The target was a WapI family immunity protein from Bacillota. The site considered here was a mostly helical surface on which charged side chains lay among hydrophobic ones.

Target sequence: MNETIILDTEDKKLSIEYLYNEEEYHTMTFKVESKGFKGKSNFCISKDDLLEILEKIESIITELRGSIEIRDRDSDANICVTLGSLGQLVVHGQIGGSYEDHFLKFKFDSDQTILNKFRDFFKRELF

The binder was an antibody Fv, with this starting sequence: VH: QVQLQESGPGLVKPSETLSLTCTVSGFSRRSWYIHWVRQAPGKGLEWLGVIDERANTDYNTPFTSRLTISVDTSKNQFSLKLSSVTAADTAVYYCARGMIYLALHWGQGTLVTVSS VL: EIVLTQSPDFQSVTPKEKVTITCRASQSISTFLHWYQQKPDQSPKLLIKHANQLVSGIPSRFSGSGSGTDFTLTINSLEAEDAATYYCQQSRELPPTFGQGTKLEIK

In silico complex, binder last:
Amino acid sequence: MNETIILDTEDKKLSIEYLYNEEEYHTMTFKVESKGFKGKSNFCISKDDLLEILEKIESIITELRGSIEIRDRDSDANICVTLGSLGQLVVHGQIGGSYEDHFLKFKFDSDQTILNKFRDFFKRELF
Amino acid sequence: QVQLQESGPGLVKPSETLSLTCTVSGFSRRSWYIHWVRQAPGKGLEWLGVIDERANTDYNTPFTSRLTISVDTSKNQFSLKLSSVTAADTAVYYCARGMIYLALHWGQGTLVTVSS
Amino acid sequence: EIVLTQSPDFQSVTPKEKVTITCRASQSISTFLHWYQQKPDQSPKLLIKHANQLVSGIPSRFSGSGSGTDFTLTINSLEAEDAATYYCQQSRELPPTFGQGTKLEIK
Repeated sequence: MNETIILDTEDKKLSIEYLYNEEEYHTMTFKVESKGFKGKSNFCISKDDLLEILEKIESIITELRGSIEIRDRDSDANICVTLGSLGQLVVHGQIGGSYEDHFLKFKFDSDQTILNKFRDFFKRELF
Repeated sequence: QVQLQESGPGLVKPSETLSLTCTVSGFSRRSWYIHWVRQAPGKGLEWLGVIDERANTDYNTPFTSRLTISVDTSKNQFSLKLSSVTAADTAVYYCARGMIYLALHWGQGTLVTVSS
Repeated sequence: EIVLTQSPDFQSVTPKEKVTITCRASQSISTFLHWYQQKPDQSPKLLIKHANQLVSGIPSRFSGSGSGTDFTLTINSLEAEDAATYYCQQSRELPPTFGQGTKLEIK
């Protein structure tokens, strides 16, 4: 039930709280803070999508380039992580669905260590 | 490109410990999985376990009490130890590098015979 | 543990023919099914990952299809070097498991 910190700096935060697995659909809360804006929303993600995300993360770590998208099944909320060929890592996406009264679009730079944190989180919750 | 080479004694006596080494070259330092898989003569493939770059291991359930997979990162060497062997452990043993539960690059394999 | 059952166990085939090998899973594995080729006295070689994704460097005469419990490996216009044993493998559940193998021989 504890919150997993993916990134926590003075002006950027990203964390995940795993909630439950029901019929192989995993529900978790993503929390984002960027430049004083904060948001959180639940993502419902199938086991198959999480397995694919995990394999893509491992490929990016090996090839030092690529992107993944973590998408909520129930809305257009998403988190995209891209590692560019110059070693830049960009995180962007949307917390909450665009049809809701409130949602947060965000984008920030990070470093490659968050890929390991995503990988460890998803490995733990999938197996 | 990734290259893997298994090595160890070809003959092991019953009740002793089977010990193999896999030397790996040409793979990324950031993330990797090294799998061990075996194949009894004339039989199919059986997954034994995996180790990652942080030395976390996962073993196939029947082997959890006998199997140890380890790594020496200073030598890029991976070890498999299987204790209390019997004739049923006679097989070709492979190491392989890949993703979680999917082996992409395989070694040549090394035959280990368990016999008196 | 997920059991993978291949069919047939053995097939003698003529060059240039189309060959189909099937793999059936004891429960749904979605598309997490992979195909390997093992030539005599060699280690397995990955041909297809995730049911239908051809691995780089593998000839385009190899293809795969299926999802859920029923999967097929197809070799269009078989060549002599394709004589080998073929294995399916699932990666959706622990432990990873393999089918019993399908041996292809050239007539």

Binder residues carry the label HC or LC, for heavy or light chain, and numbering is sequential along each chain. All structures and outcomes described here were computed, and none was verified by experiment. The starting design could not be placed on the target with confidence.

Trial 1 combined HC R29L, HC A55G and HC L102Y, which made the binder bind far better in the prediction. A defined complex emerged, in which HC Y102, in CDR-H3, lay against target E55 and formed a hydrogen bond to it. Tyrosine can offer a carboxylate both a broad ring and a hydroxyl donor, whereas leucine has no polar group. HC L29 in CDR-H1 and HC G55 in CDR-H2 made no lasting contact with the target, although they may have influenced loop shape. The gain could not be assigned to any one mutation, and all three were carried forward.

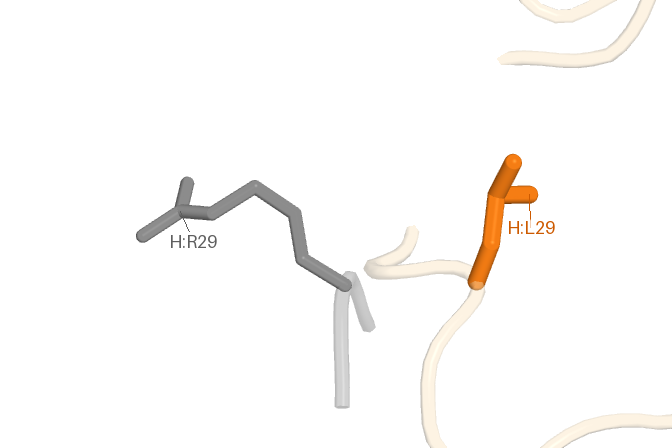
HC R29L, with the old binder laid onto the new pose, the old side chain gray and the new one orange; target residues, blue in close-ups, are too distant to appear here. Only one of the repeated predictions is pictured each time, with dashes for its possible hydrogen bonds; only those that persist from model to model count as bonds in the text.

In trial 2, given HC D52H, HC Y102H and LC S91G, predicted binding dropped far below that of the best design so far. HC D52 had formed a salt bridge with target K123, HC Y102 had bonded to target E55, and LC S91 had only grazed target L51. The variant had no reliable placement. Loss of the aspartate's charge and of the tyrosine's reach were both plausible causes, and the mutations were set aside.

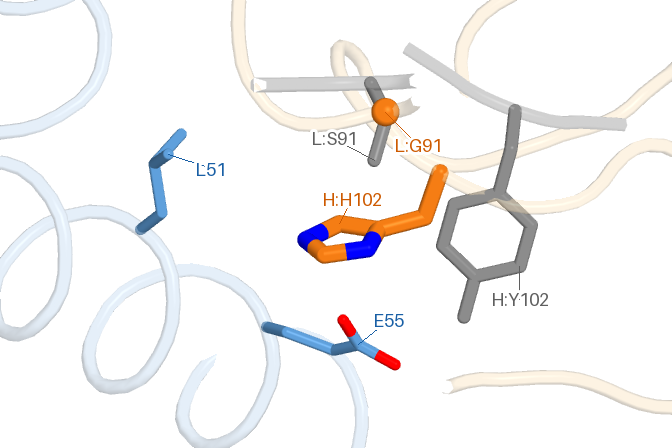
HC Y102H and LC S91G beside target L51 and E55, with the variant laid onto the earlier pose.

The mutations of trial 3, HC D58E, HC M99G and LC F32S, were computed to be strongly unfavorable for binding. All three original residues had supplied packing: HC D58 against target F127, HC M99 against target E55, and LC F32 across target D48 and L51. Glycine and serine cannot fill the space of methionine and phenylalanine, which may explain why no dependable complex remained. None was kept.

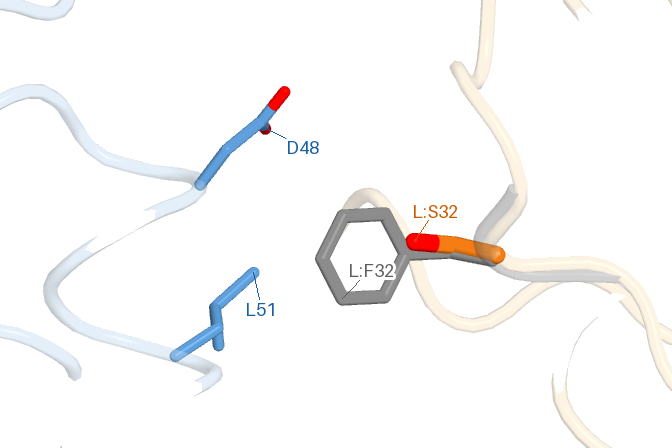
LC F32S beside target D48 and L51, with the variant superimposed on the earlier pose.

In trial 4 the binder was changed by HC S31N, HC W32A and LC I29V. What followed was a large predicted impairment, with no trustworthy pose. HC S31 had rested against target E58 and hydrogen-bonded to it, but HC W32 had merely brushed target T62, and LC I29 had made no steady contact. The tryptophan may have helped to support its own loop, though the contacts did not settle the cause. The set was discarded.

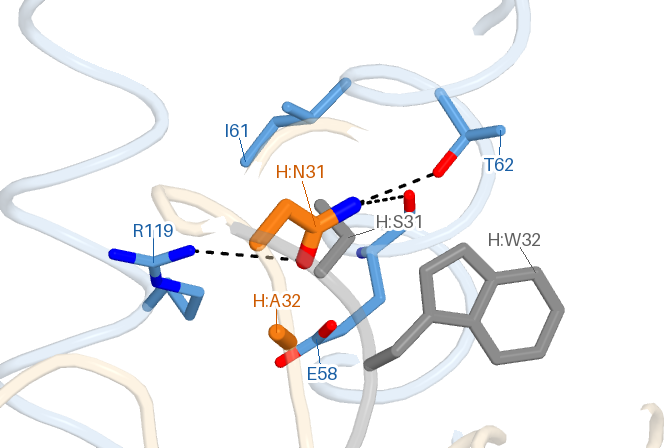
HC S31N and HC W32A with target E58, I61, T62 and R119.

With LC R92Q alone, in trial 5, the binder was expected to hold the target far more loosely. This CDR-L3 arginine had formed a salt bridge with target D48, packed against target K47 and D48, and made a backbone hydrogen bond to K47, despite their like charges. Glutamine is shorter and neutral, and with it the binder's position became uncertain. The arginine therefore seemed to help secure this particular pose, and it was retained.

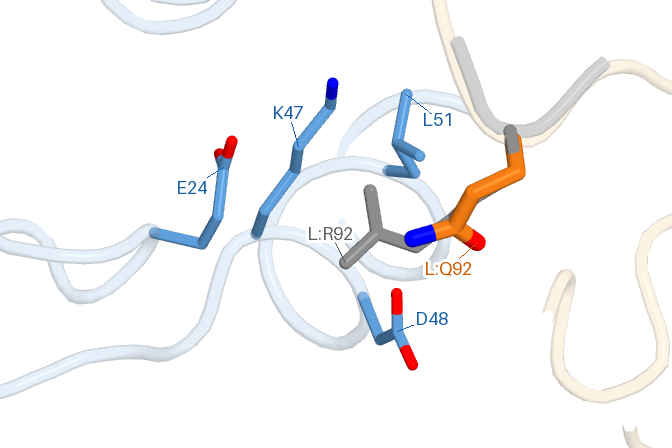
LC R92Q near target E24, K47, D48 and L51, with the variant laid onto the earlier pose.

Trial 6 introduced LC R92N, which made the binder's predicted binding little different from that of the best design so far. The pose, however, changed. In place of the arginine's contacts with target K47 and D48, asparagine made hydrogen bonds to target K123, one involving backbone. A positive charge here was thus not required for every modelled complex, but neither amide preserved the original arrangement. Why only asparagine found an alternative was unclear, and the mutation was not adopted.

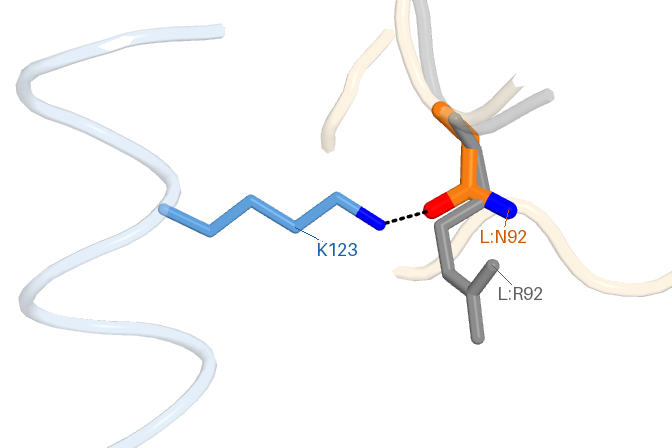
LC R92N and target K123, with the old binder laid onto the new pose.

Given HC Y102H by itself, in trial 7, modelled binding fell steeply. Tyrosine had both packed against target E55 and bonded to it, whereas the histidine variant could not be reliably positioned. Histidine is also aromatic and can donate a hydrogen bond, but it probably lacked the necessary reach. This mutation alone could have accounted for the loss in trial 2, leaving the effects of its two companions unresolved. Tyrosine stayed.

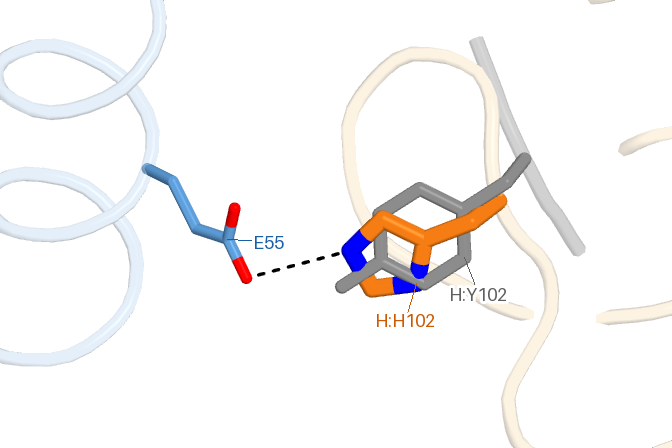
HC Y102H beside target E55.

Trial 8 brought together HC D58N, HC M99S and LC R92K, a combination predicted to be highly unfavorable for binding. No well-defined complex remained. Serine removed most of the side chain that had lain against target E55, and asparagine neutralized the residue next to target F127. Lysine preserved the charge that had paired with target D48, but not arginine's flat, branched head group. Any of these could have contributed, and none was carried forward.

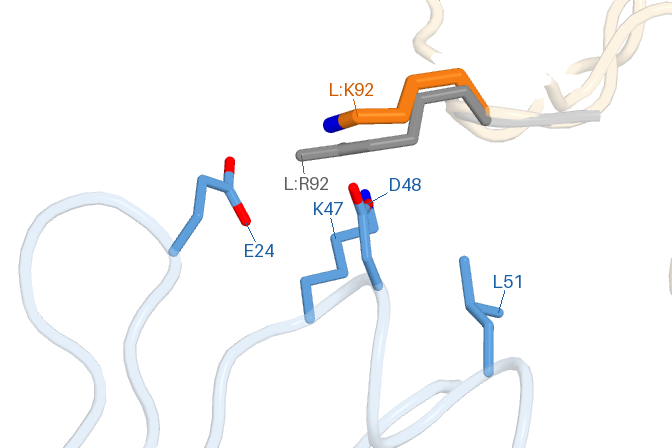
LC R92K near target E24, K47, D48 and L51, with the variant superimposed on the earlier pose.

In trial 9 the binder was changed by HC R54D, and a large enhancement of computed binding followed. The CDR-H2 arginine had formed a salt bridge with target D120 but had also sat close to the positive target R119. Aspartate paired with target K123 instead. HC D52 and HC N56 gained packing against target F127, while HC R30 came near the like charge of target R119. The hydrogen bond from HC S31 to target E58 was lost, as was the packing of HC I100 against target L54. On balance, an acid appeared to suit this basic patch better, a reminder that a salt bridge should be judged together with its neighboring charges. This became the best design so far.

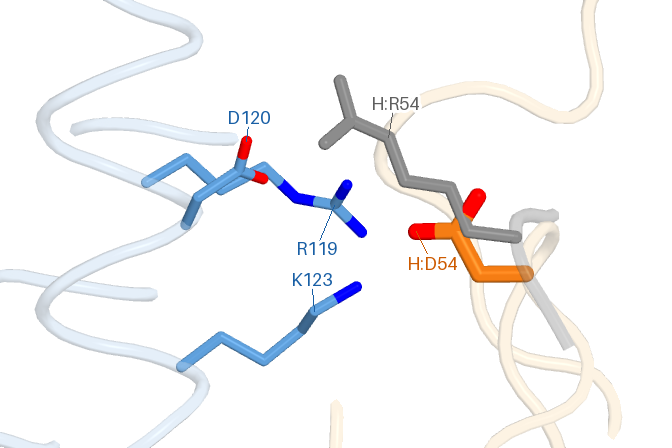
HC R54D with target R119, D120 and K123.

With HC D58K, in trial 10, the binder was predicted to bind more tightly. Aspartate had simply packed against target F127; lysine kept that contact and added a hydrogen bond to its backbone. F127 ended the target chain, and an amine would be expected to suit the oxygens there better than a carboxylate. HC S31 regained its bond to target E58, and new packing joined HC D52 to target K123 and HC Y101 to target F127. LC R92 no longer packed against target K47, and HC D54 lost its salt bridge, suggesting that the previous gain owed something to removing arginine. The lysine was carried forward.

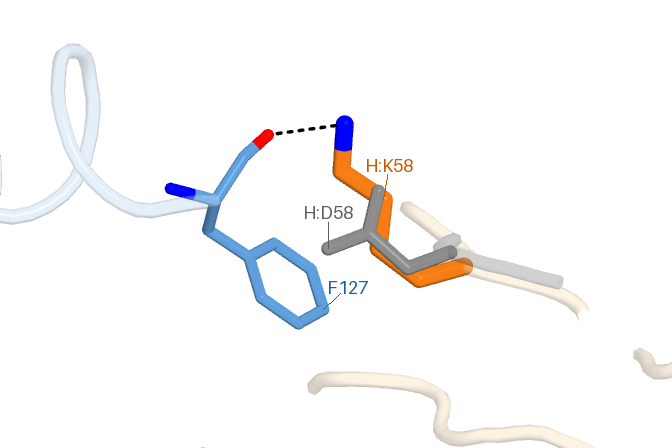
HC D58K beside target F127.

The mutation in trial 11, HC Y101R, made the binder bind about as well as before in the prediction. Both residues hydrogen-bonded to the backbone of target L126. Arginine exchanged packing against target F127 for packing against target L51, and approached the like-charged target K47. Elsewhere, HC I100 recovered its contact with target L54, while HC S31 lost its bond to target E58 and HC D52 its packing against target F127. Gains and losses apparently offset each other, and tyrosine remained.

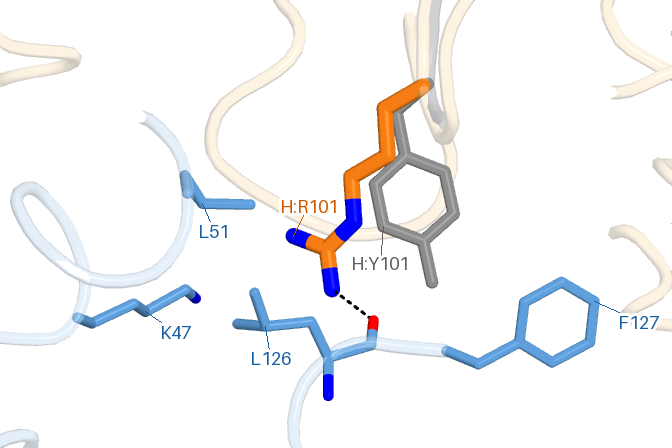
HC Y101R among target K47, L51, L126 and F127.

In trial 12, given HC E53M, LC H50F and LC S91V, expected binding dropped sharply. HC E53 had formed a salt bridge with target R119, LC H50 had packed against and hydrogen-bonded to target E55, and LC S91 had lightly touched target L51. The variant had no convincing placement. Hydrophobic replacements would deprive two target charges of polar partners, a likely reason for the loss. All three were rejected.

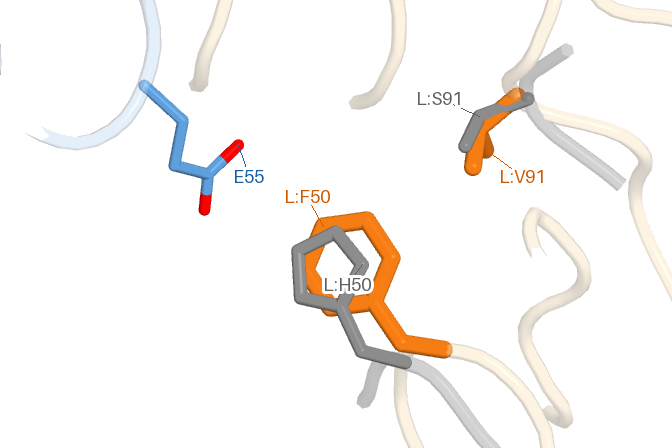
LC H50F and LC S91V with target E55.

The mutations of trial 13, HC S31E, HC W32Y and HC K58V, were modelled as very unfavorable for binding, although a defined pose survived. HC E31 packed against target I61 and T62 but lacked serine's hydrogen bonds to target E58 and R119, and it brought an acid into the vicinity of E58. HC Y32 met target T62, as tryptophan had. HC V58 lost the backbone bond and scarcely reached target F127. HC D52 also lost packing against target K123 and F127, and new packing by HC M99 and LC R92 evidently did not compensate. Charge repulsion and a looser hold on the chain end were both possible explanations. The set was not kept.

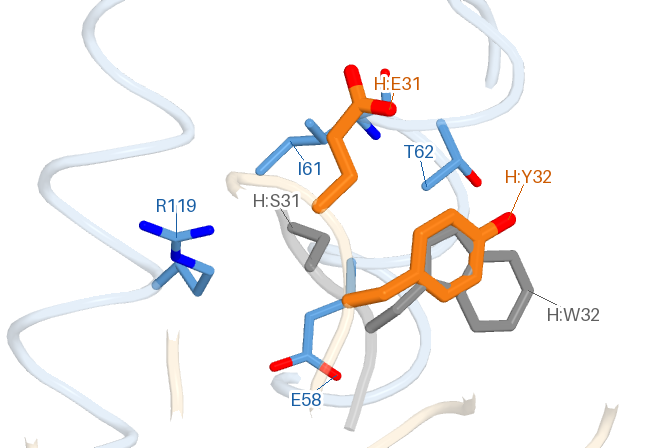
HC S31E and HC W32Y with target E58, I61, T62 and R119.

In trial 14 the binder was changed by HC S31Y, with essentially no net effect on predicted binding. Tyrosine gave up serine's hydrogen bonds to target E58 and R119, but lay across target I61, N116 and R119 and bonded to N116. The position thus seemed to accept a large neutral residue that made its own contacts, so the loss of serine's bonds need not have caused the drop in trial 13. Serine was retained.

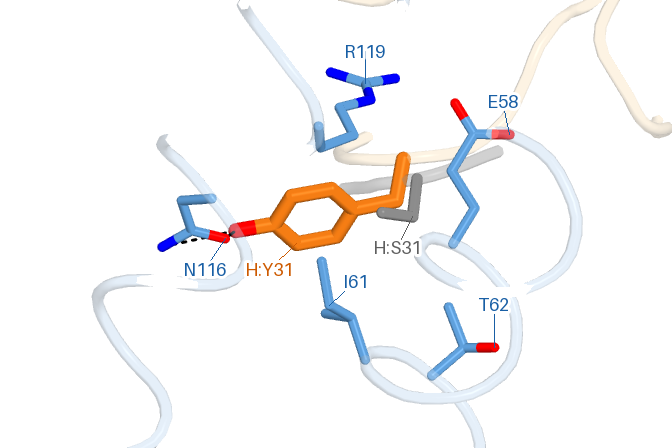
HC S31Y with target E58, I61, T62, N116 and R119.

The best design overall was that of trial 10, carrying HC R29L, HC R54D, HC A55G, HC D58K and HC L102Y. It was predicted to bind far better than the start, through a confidently modelled interface.

Final sequence: VH: QVQLQESGPGLVKPSETLSLTCTVSGFSLRSWYIHWVRQAPGKGLEWLGVIDEDGNTKYNTPFTSRLTISVDTSKNQFSLKLSSVTAADTAVYYCARGMIYYALHWGQGTLVTVSS VL: EIVLTQSPDFQSVTPKEKVTITCRASQSISTFLHWYQQKPDQSPKLLIKHANQLVSGIPSRFSGSGSGTDFTLTINSLEAEDAATYYCQQSRELPPTFGQGTKLEIK

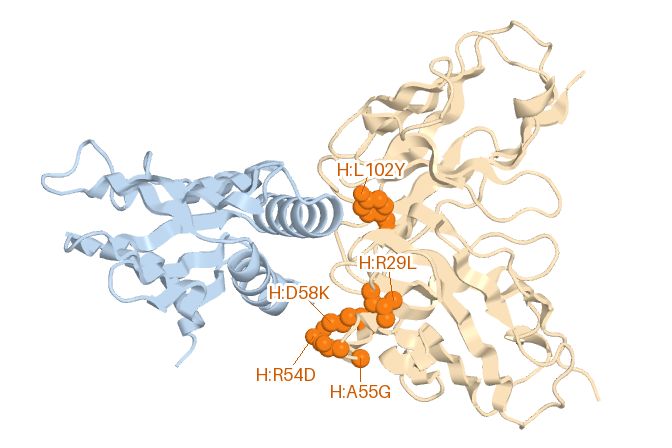
The whole final complex, with the target pale blue, the binder pale orange and side chains that differ from the start as orange spheres.

The predictions favored a binder that matched the target's charges patch by patch. At target E55, the clearest preference was for tyrosine at HC 102, accompanied by the polar LC H50 and the packing of HC M99. Near target R119 and K123, they favored an acidic CDR-H2, with HC D52 and HC E53 forming salt bridges and aspartate in place of arginine at HC 54. At the target's chain end, they favored lysine at HC 58 as a donor to the backbone of F127, with HC Y33, I100 and Y101 packed around that residue. Target D48 was served in this pose by LC R92 and the aromatic LC F32. HC 31 and HC 101 each tolerated a replacement that made compensating contacts. The predictions disfavored histidine at HC 102 and glutamine at LC 92 and, on the less certain evidence of combined mutations, shrinking the large packing residues or making the partners of target charges hydrophobic.